Side-chain swaps in a minibinder for a Halioxenophilus regulator

The target is an HTH-type transcriptional regulator from Halioxenophilus.

Target sequence: MSNDNLNEAEMQFVNAFSALLAPWGLAPATGKVLGFLFLKQKPVSVDEIAGALKMSRVGAWNSAKGLEAFGHIRSTTLSGTKKVLYSPSSDYSAVLVQQAQLIGSVGNLLRNCAENIAEDSEAMDALSKRAHVYTALCHSMITKLEELMAEVSKG

Starting binder sequence: SEKISSSQAVKDLFDEIWEKYLEARKKSPEEQKKIFKELLEKADEFEPLDAAILKGVARSFFFVLRMQ

A model of the two together, with the target as the first chain:
């Protein structure tokens, strides 16, 4: 089963979903892929995405990989095959965790640069101050995530 | 125009992003988009690395909001 054709209502949903997400920084094609995954009730392959959205297989794969890397979707392998299937993440906290980890990693790189590469004390101090700020932002982001998770668990 | 490079200004915008996210949870999708765009514009006043980081923070919180 290589393709499921989208009917008119389904295509309108996918296009509207993409348009709603464009202000949040998703490329139109990537937004359509995410919308398609929300529309489907079962995990789907790159070939199914490409066929349904009438896009290249490479384009569908790039969009899926980008969405996965940022925690918007998750993948699994169909049992007994090497076929990868995608579905929306059920845990939006992954997006916040990955952003915090990125910020912390940038902070660590800046600290390493300050300690091991900086050419003078002025450069070292500037890099160290920036590293400290990013470390603090990482911790603040995690704290805000914990607050949001506490709201959910009080249900 | 000069780009902001203050450590305190970075922290201040992070706090504003959080406060605006909390306010936006109570608003319509159109109002949420306006708030988000305004935050991105403020982040653009920062040095490139700070701007990228602050935009990422804003995108993360407002994406969570959109997906609720």
């Amino acid at each position: 089963m290589s393709n499921d054709n989208l009917n008119e209502a389904e295509m309108q949903f996918v296009n509207a979903f993409s348009a709603l997400l464009a202000p949040w920084g998703l490329a139109p094609a990537t937004g359509k892929v995410l919308g398609f995954l929300f529309l489907k009730q079962k995990p789907v392959s790159v070939d199914e995405i490409a066929g349904a959205l009438k896009m290249s297989r490479v384009g569908a794969w790039n969009s899926a990989k980008g969405l996965e890397a940022f925690g918007h979707i998750r993948s699994t392998t169909l049992s007994g095959t090497k076929k990868v299937l995608y579905s929306p993440s059920s845990d939006y906290s992954a997006v916040l965790v990955q952003q915090a980890q990125l910020i912390g990693s940038v902070g660590n790189l800046l600290r390493n640069c300050a300690e091991n590469i900086a050419e003078d004390s002025e450069a070292m101090d500037a890099l160290s101050k920036r590293a400290h700020v990013y470390t603090a932002l990482c911790h603040s982001m995690i704290t805000k995530l914990e607050e949001l998770m506490a709201e959910v668990s009080k249900g | 125009s000069e780009k902001i490079s203050s450590s305190q200004a970075v922290k201040d915008l992070f706090d504003e992003i959080w406060e605006k996210y909390l306010e936006a949870r109570k608003k319509s999708p159109e109002e949420q988009k306006k708030i988000f765009k305004e935050l991105l514009e403020k982040a653009d006043e920062f040095e490139p690395l700070d701007a990228a980081i602050l935009k990422g923070v804003a995108r993360s919180f407002f994406f969570v909001l959109r997906m609720q």

All structures and outcomes here are computed predictions about the interface, not measurements.

1. Binder F14 rests on target L137, S140, M141 and K144, and binder M67 on target F38 and Y92. If we introduce F14->H + M67->I, should we expect improvement? No, expect a large decline. The binder gets no reliable placement, so there are no contacts to explain why. The starting sequence remains the working design.

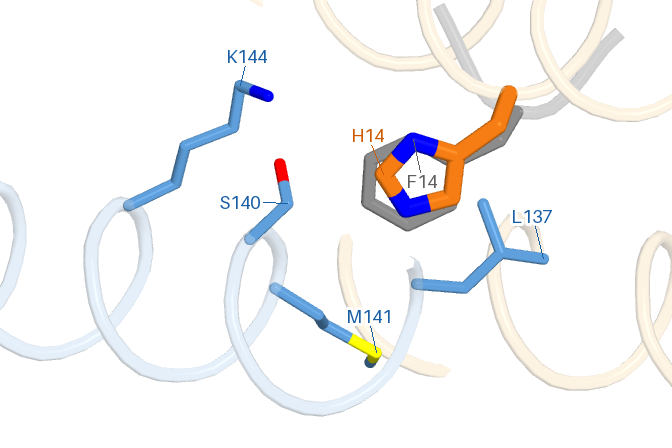
F14->H beside target L137, S140, M141 and K144, with the old side chain gray, the new one orange and target residues blue. The close-ups each come from a single predicted structure, whose polar contacts are dashed; the text goes by what most predictions agree on, which may be fewer bonds.

2. Binder K11 has no steady partner, and binder K33 touches target P23. What does K11->Y + K33->H do to target engagement? Stronger engagement is predicted, and both swaps carry forward. H33 keeps the same partner, while Y11 settles against target V133, A136 and L137. An aromatic ring covering this nonpolar helical patch is the likely benefit, though neither swap is tested alone.

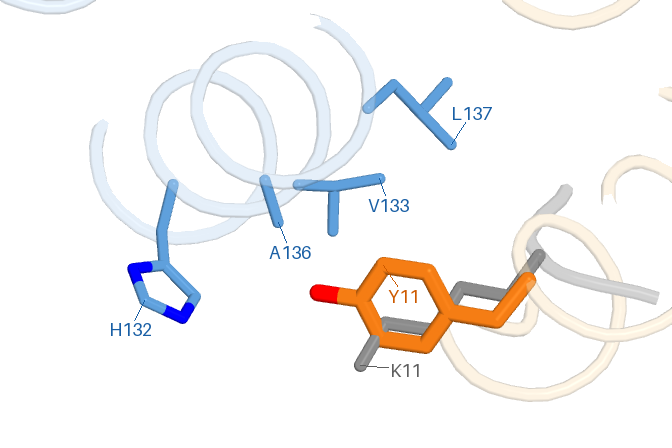
K11->Y beside target H132, V133, A136 and L137.

3. Binder D50 forms a salt bridge with target R130 and hydrogen-bonds to Y134; binder F63 touches target L21, L34 and H72. Does D50->E + F63->L push affinity up or down? Sharply down, by prediction. E50 keeps the bridge but loses the backbone hydrogen bond, and L63 shifts to target Y92 and L96. The longer acid, the missing ring or both may unsettle the binder's third helix.

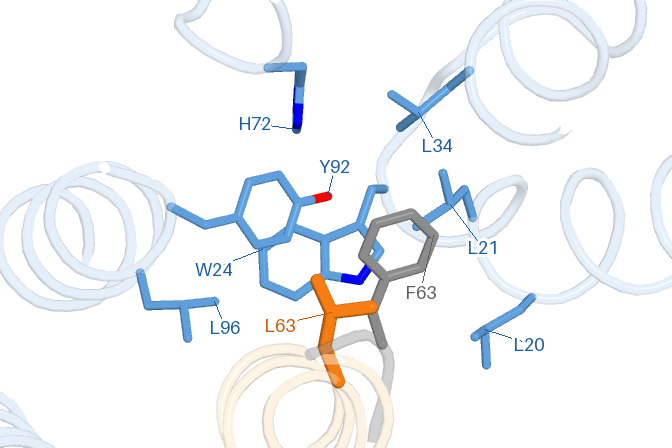
F63->L among target L21, W24, L34, H72, Y92 and L96.

4. Binder F62 and R66 both lean on target W24. What's the binding verdict on F62->W + R66->L? Favorable: stronger binding is expected, and the pair joins the working design. Both keep that contact, W62 also reaches target P23, and binder H33 now hydrogen-bonds to the backbone of target L20. A broader ring and an uncharged neighbor plausibly suit this hydrophobic surface.

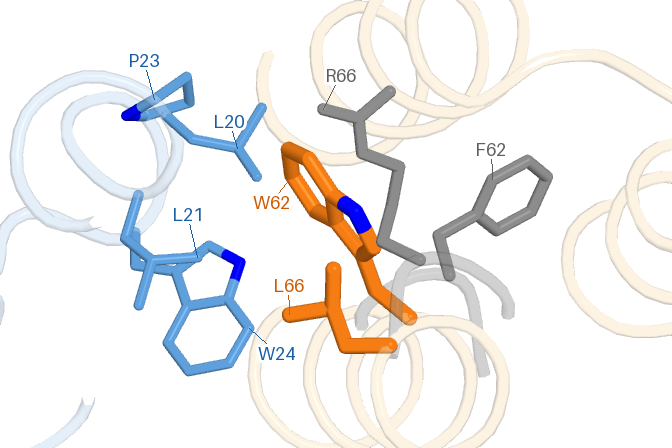
F62->W + R66->L near target L20, L21, P23 and W24.

5. Binder Y11 covers target V133, A136 and L137, while binder W62 and L66 share target W24, with W62 also on target P23. Is Y11->M + W62->F + L66->R predicted to bind more strongly? No, weaker binding is predicted. M11 misses target V133, F62 misses target P23, and R66 only grazes target L20 and L21. Reversing step 4 while removing the tyrosine probably leaves less nonpolar surface covered.

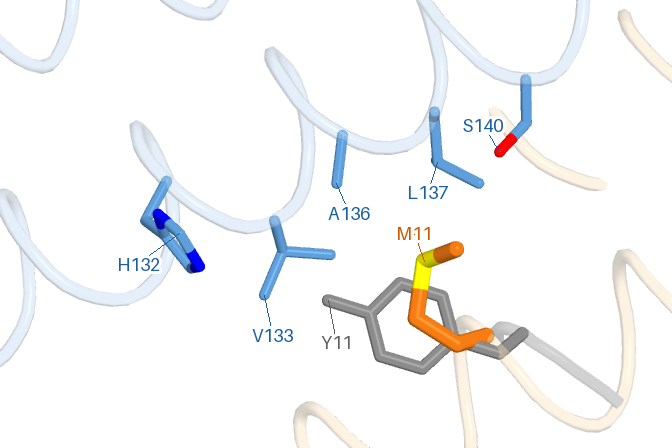
Y11->M beside target V133, A136, L137 and S140.

6. Binder L54 makes no lasting target contact, and binder F61 spans target L96 and M141. With a budget only for improvements, does L54->F + L61 in place of F61, that is L54->F + F61->L, qualify? It doesn't; predicted binding goes down. F54 finds no partner, L61 keeps only target L96, and binder S60 loses its hydrogen bond to target Q99. The contacts do not show which swap is responsible.

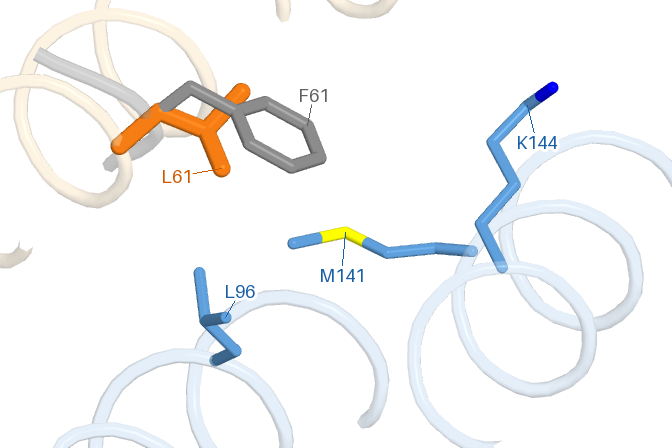
F61->L near target L96, M141 and K144.

7. Binder V10 touches target V133 and L137, and binder F14 lies along target L137, S140, M141 and K144. Should we expect V10->M + F14->H to improve the binder? No, expect a decline. M10 trades target L137 for Y134, and H14 keeps only target L137. Binder L66 also leaves target W24, suggesting that changes in the first helix disturb the fit farther away.

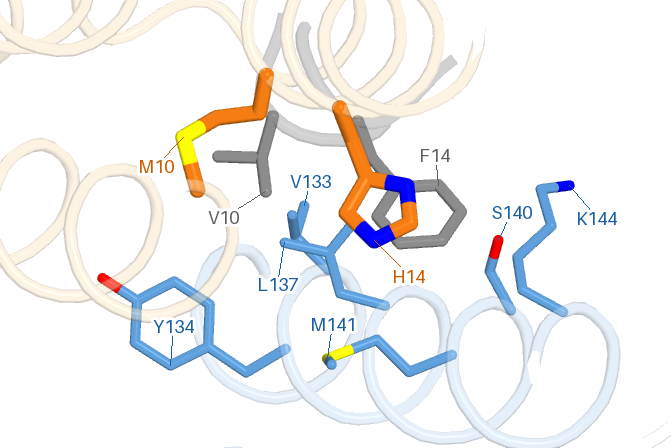
V10->M + F14->H along target V133, Y134, L137, S140, M141 and K144.

8. Binder L13 has no regular target partner, while F14 still covers the target helix from L137 to K144. How does L13->F + F14->H affect engagement? No real change is predicted, so the working design stands. F13 gains no contact, and H14 holds target L137 and S140. Histidine therefore seems tolerable here, depending on the accompanying swaps.

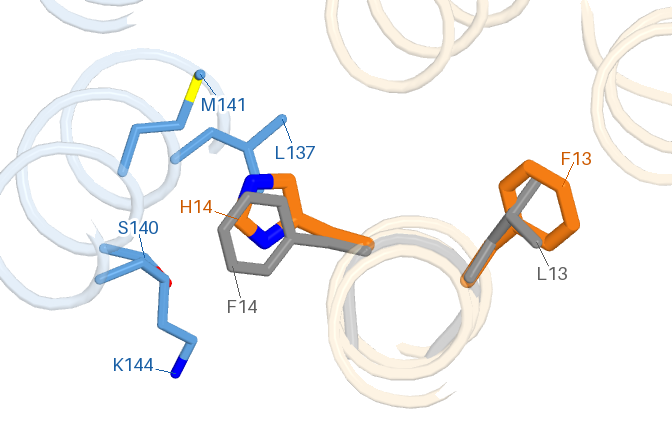
L13->F + F14->H near target L137, S140, M141 and K144.

9. Binder Y21 touches target L148, and binder F61 meets target L96 and M141. Does Y21->M + F61->D move affinity up or down? Neither direction, by prediction, and the swaps are not kept. M21 loses contact and D61 merely brushes target L96, but binder D15 gains a salt bridge with target K144. That pairing may help offset the lost packing.

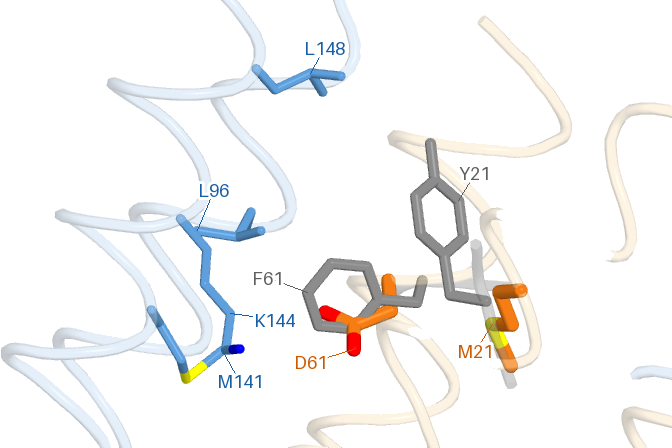
Y21->M + F61->D near target L96, M141, K144 and L148.

10. Binder F14 lies on target L137, S140, M141 and K144, F61 on target L96 and M141, and M67 on target S89 through Y92. What's the verdict on F14->H + F61->L + M67->I? Favorable: modelled binding is stronger, and all three enter the working design. H14 keeps the phenylalanine's partners, L61 holds target L96, and I67 fits against target F38, S90 and Y92. Binder D15 bridges to target K144, and binder W18 reaches target M141. Each swap has appeared in a losing step, so the gain probably depends on context, perhaps with smaller side chains letting their neighbors resettle.

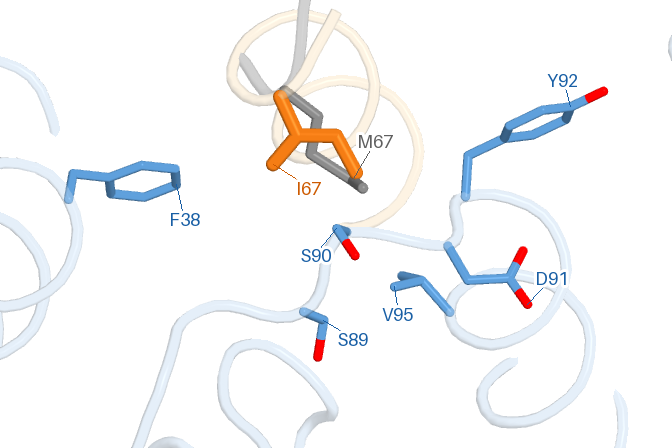
M67->I among target F38, S89, S90, D91, Y92 and V95.

11. Binder D15 pairs with target K144, and binder F63 nestles among target W24, F38, H72, S89 and V95. Is D15->N + F63->W predicted to bind more strongly? No, it is expected to bind more weakly. W63 keeps most partners, exchanging target S89 for L34, while neutral N15 only skims target S140 and K144. The lost salt bridge is a plausible cost, as is the bulkier ring.

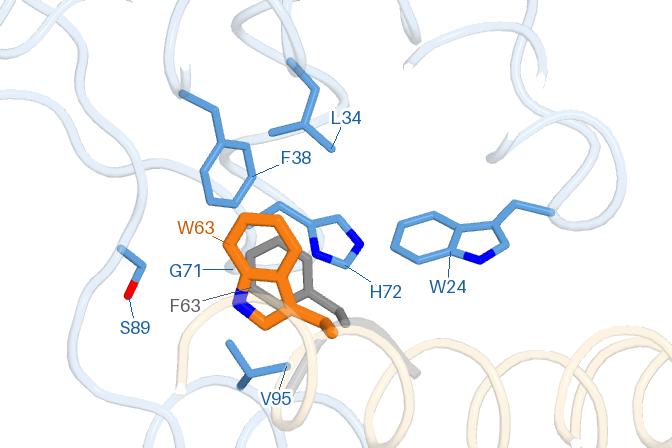
F63->W among target W24, L34, F38, H72, S89 and V95.

12. Binder V57 touches target M141, R59 lies on target W24, and S60 hydrogen-bonds to target Q99. If only better binders are worth making, does V57->Q + R59->K + S60->A qualify? It doesn't; computed binding falls. K59 gains a hydrogen bond to the backbone of target W24, but A60 cannot make the serine's bond, and Q57 sets a polar amide by target M141. Those costs may outweigh the gain.

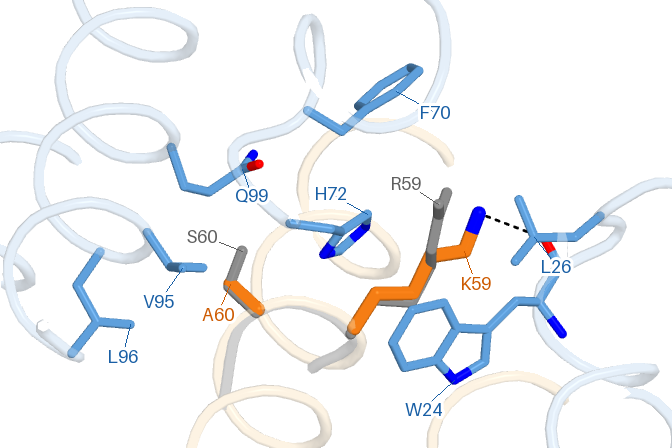
R59->K + S60->A near target W24, H72, V95, L96 and Q99.

13. Binder D15 bridges to target K144, L49 sits on target V106, L110 and Y134, and I67 on target F38, S90 and Y92. Should D15->Q + L49->R + I67->L improve the binder? No, expect a steep decline. Q15 replaces the bridge with hydrogen bonds to target S140 and K144, and L67 keeps only target Y92. R49 gives up the hydrophobic patch and brings positive charge near target R130, a likely source of repulsion.

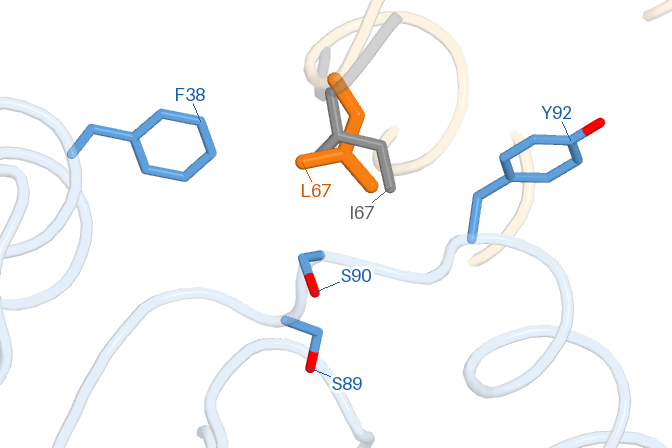
I67->L beside target F38, S89, S90 and Y92.

14. Binder D50 bonds to target R130 and Y134, while F63 occupies the target pocket around W24, F38 and H72. What follows for engagement from D50->G + F63->S? Much weaker engagement is predicted. G50 has no stable contact, and S63 touches only target W24. The binder's third helix apparently loses a polar anchor and an aromatic one together.

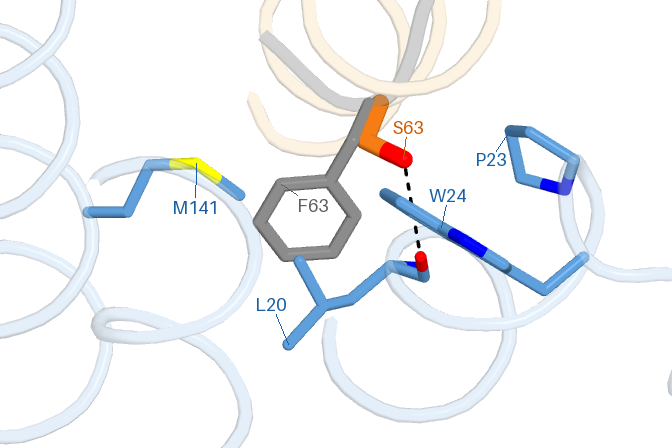
F63->S near target L20, P23, W24 and M141, with the old binder laid onto the new pose.

15. Binder L49 contacts target V106, L110 and Y134, R59 rests on target W24, and F63 fills the adjoining pocket. Does L49->Y + R59->E + F63->A send affinity up or down? Far down, in the prediction. No dependable bound arrangement emerges, so contacts cannot distinguish among added bulk, reversed charge and an emptied pocket as causes.

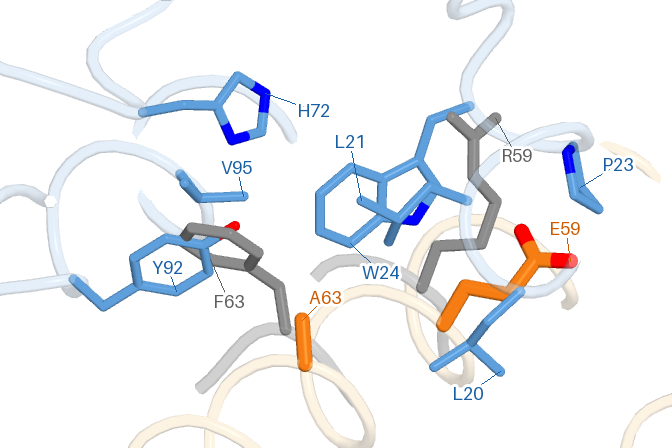
R59->E + F63->A near target P23, W24, H72, Y92 and V95.

16. Binder V10 meets target V133 and L137, I53 meets target I103, V106 and Y134, and R59 meets target W24. What's the verdict on V10->F + I53->V + R59->A? Unfavorable: much weaker binding is expected. F10 adds target Y134 and A59 keeps its partner, but V53 no longer reaches target V106, and binder L49 loses target L110. The larger ring and shortened side chains may spoil a close hydrophobic fit.

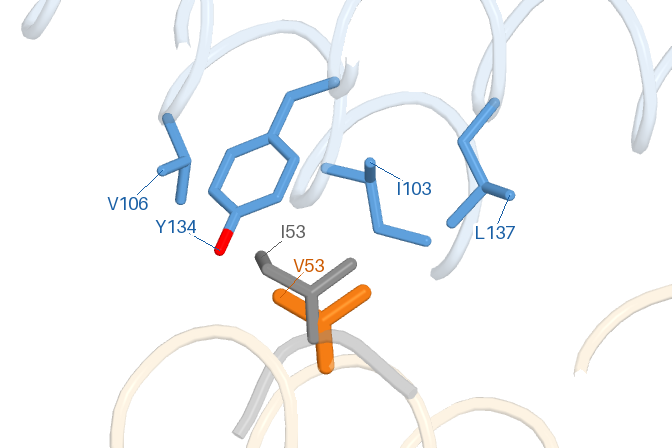
I53->V beside target I103, V106, Y134 and L137.

17. Binder R59 lies against target W24, and I67 against target F38, S90 and Y92. Is R59->E + I67->L predicted to bind more strongly? No, modelled binding is weaker. E59 keeps its partner and L67 merely exchanges target S90 for S89, so contacts explain little. One possibility is that the target's electron-rich tryptophan ring prefers a positive neighbor to a negative one.

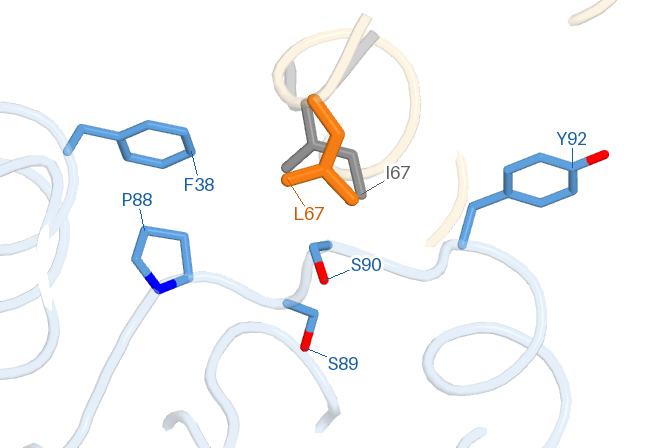
I67->L beside target F38, P88, S89, S90 and Y92.

18. Binder H14 covers target L137, S140, M141 and K144, I53 touches target I103, V106 and Y134, and F63 sits in the target pocket around F38 and H72. Does H14->S + I53->L + F63->R earn a place in a budget reserved for improvements? It doesn't; predicted binding drops greatly. L53 keeps its partners, but S14 hardly reaches target L137. R63 hydrogen-bonds to target H72 yet loses target F38 and S89, and that bond probably cannot repay the packing of the lost rings.

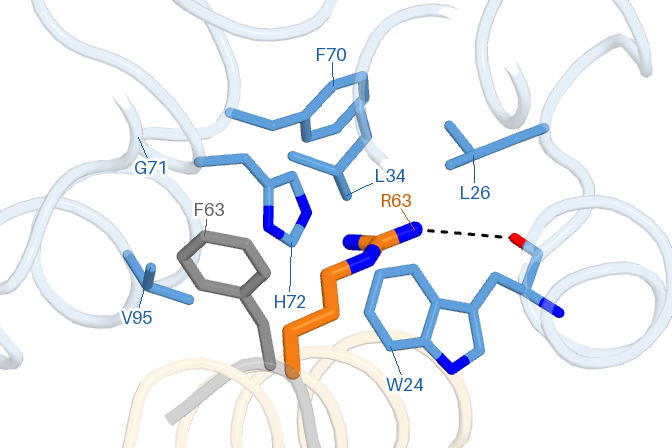
F63->R among target W24, L34, F70, H72 and V95.

The best design is the one from step 10, predicted to bind far better than the start. It carries K11->Y + K33->H from step 2, F62->W + R66->L from step 4, and F14->H + F61->L + M67->I from step 10.

Final binder sequence: SEKISSSQAVYDLHDEIWEKYLEARKKSPEEQHKIFKELLEKADEFEPLDAAILKGVARSLWFVLLIQ

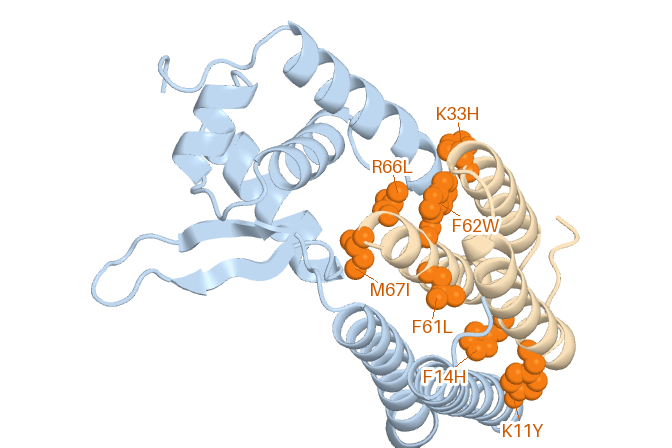
The whole final complex, with the target pale blue, the binder pale orange and side chains that differ from the start as orange spheres.

The predictions favor broad hydrophobic coverage secured by matched charges, although grouped swaps make each residue's share an inference. On the binder's first helix, they favor compact V10 and aromatic Y11 over target V133 and L137, with W18 against target M141 and K144. Binder D15 and R25 pair with target K144 and E151. Binder positions 14 and 61 depend on context: histidine and leucine come out ahead only together and alongside I67.

Around target L20, P23 and W24, the predictions favor binder H33, a broad ring at 62, leucine at 66 and arginine retained at 59. Elsewhere on the third helix, they favor aliphatic L49 and I53 by target V106, a short acid at 50 for target R130 and Y134, and a hydroxyl at 60 for target Q99. Binder F63 suits the pocket around target F38 and H72, with I67 beside it.

They disfavor designs that put positive charge near target R130, reverse the charge at binder 59, or replace binder D50 or F63. Every step that changes F63 is predicted to weaken binding, least severely when the replacement is still aromatic.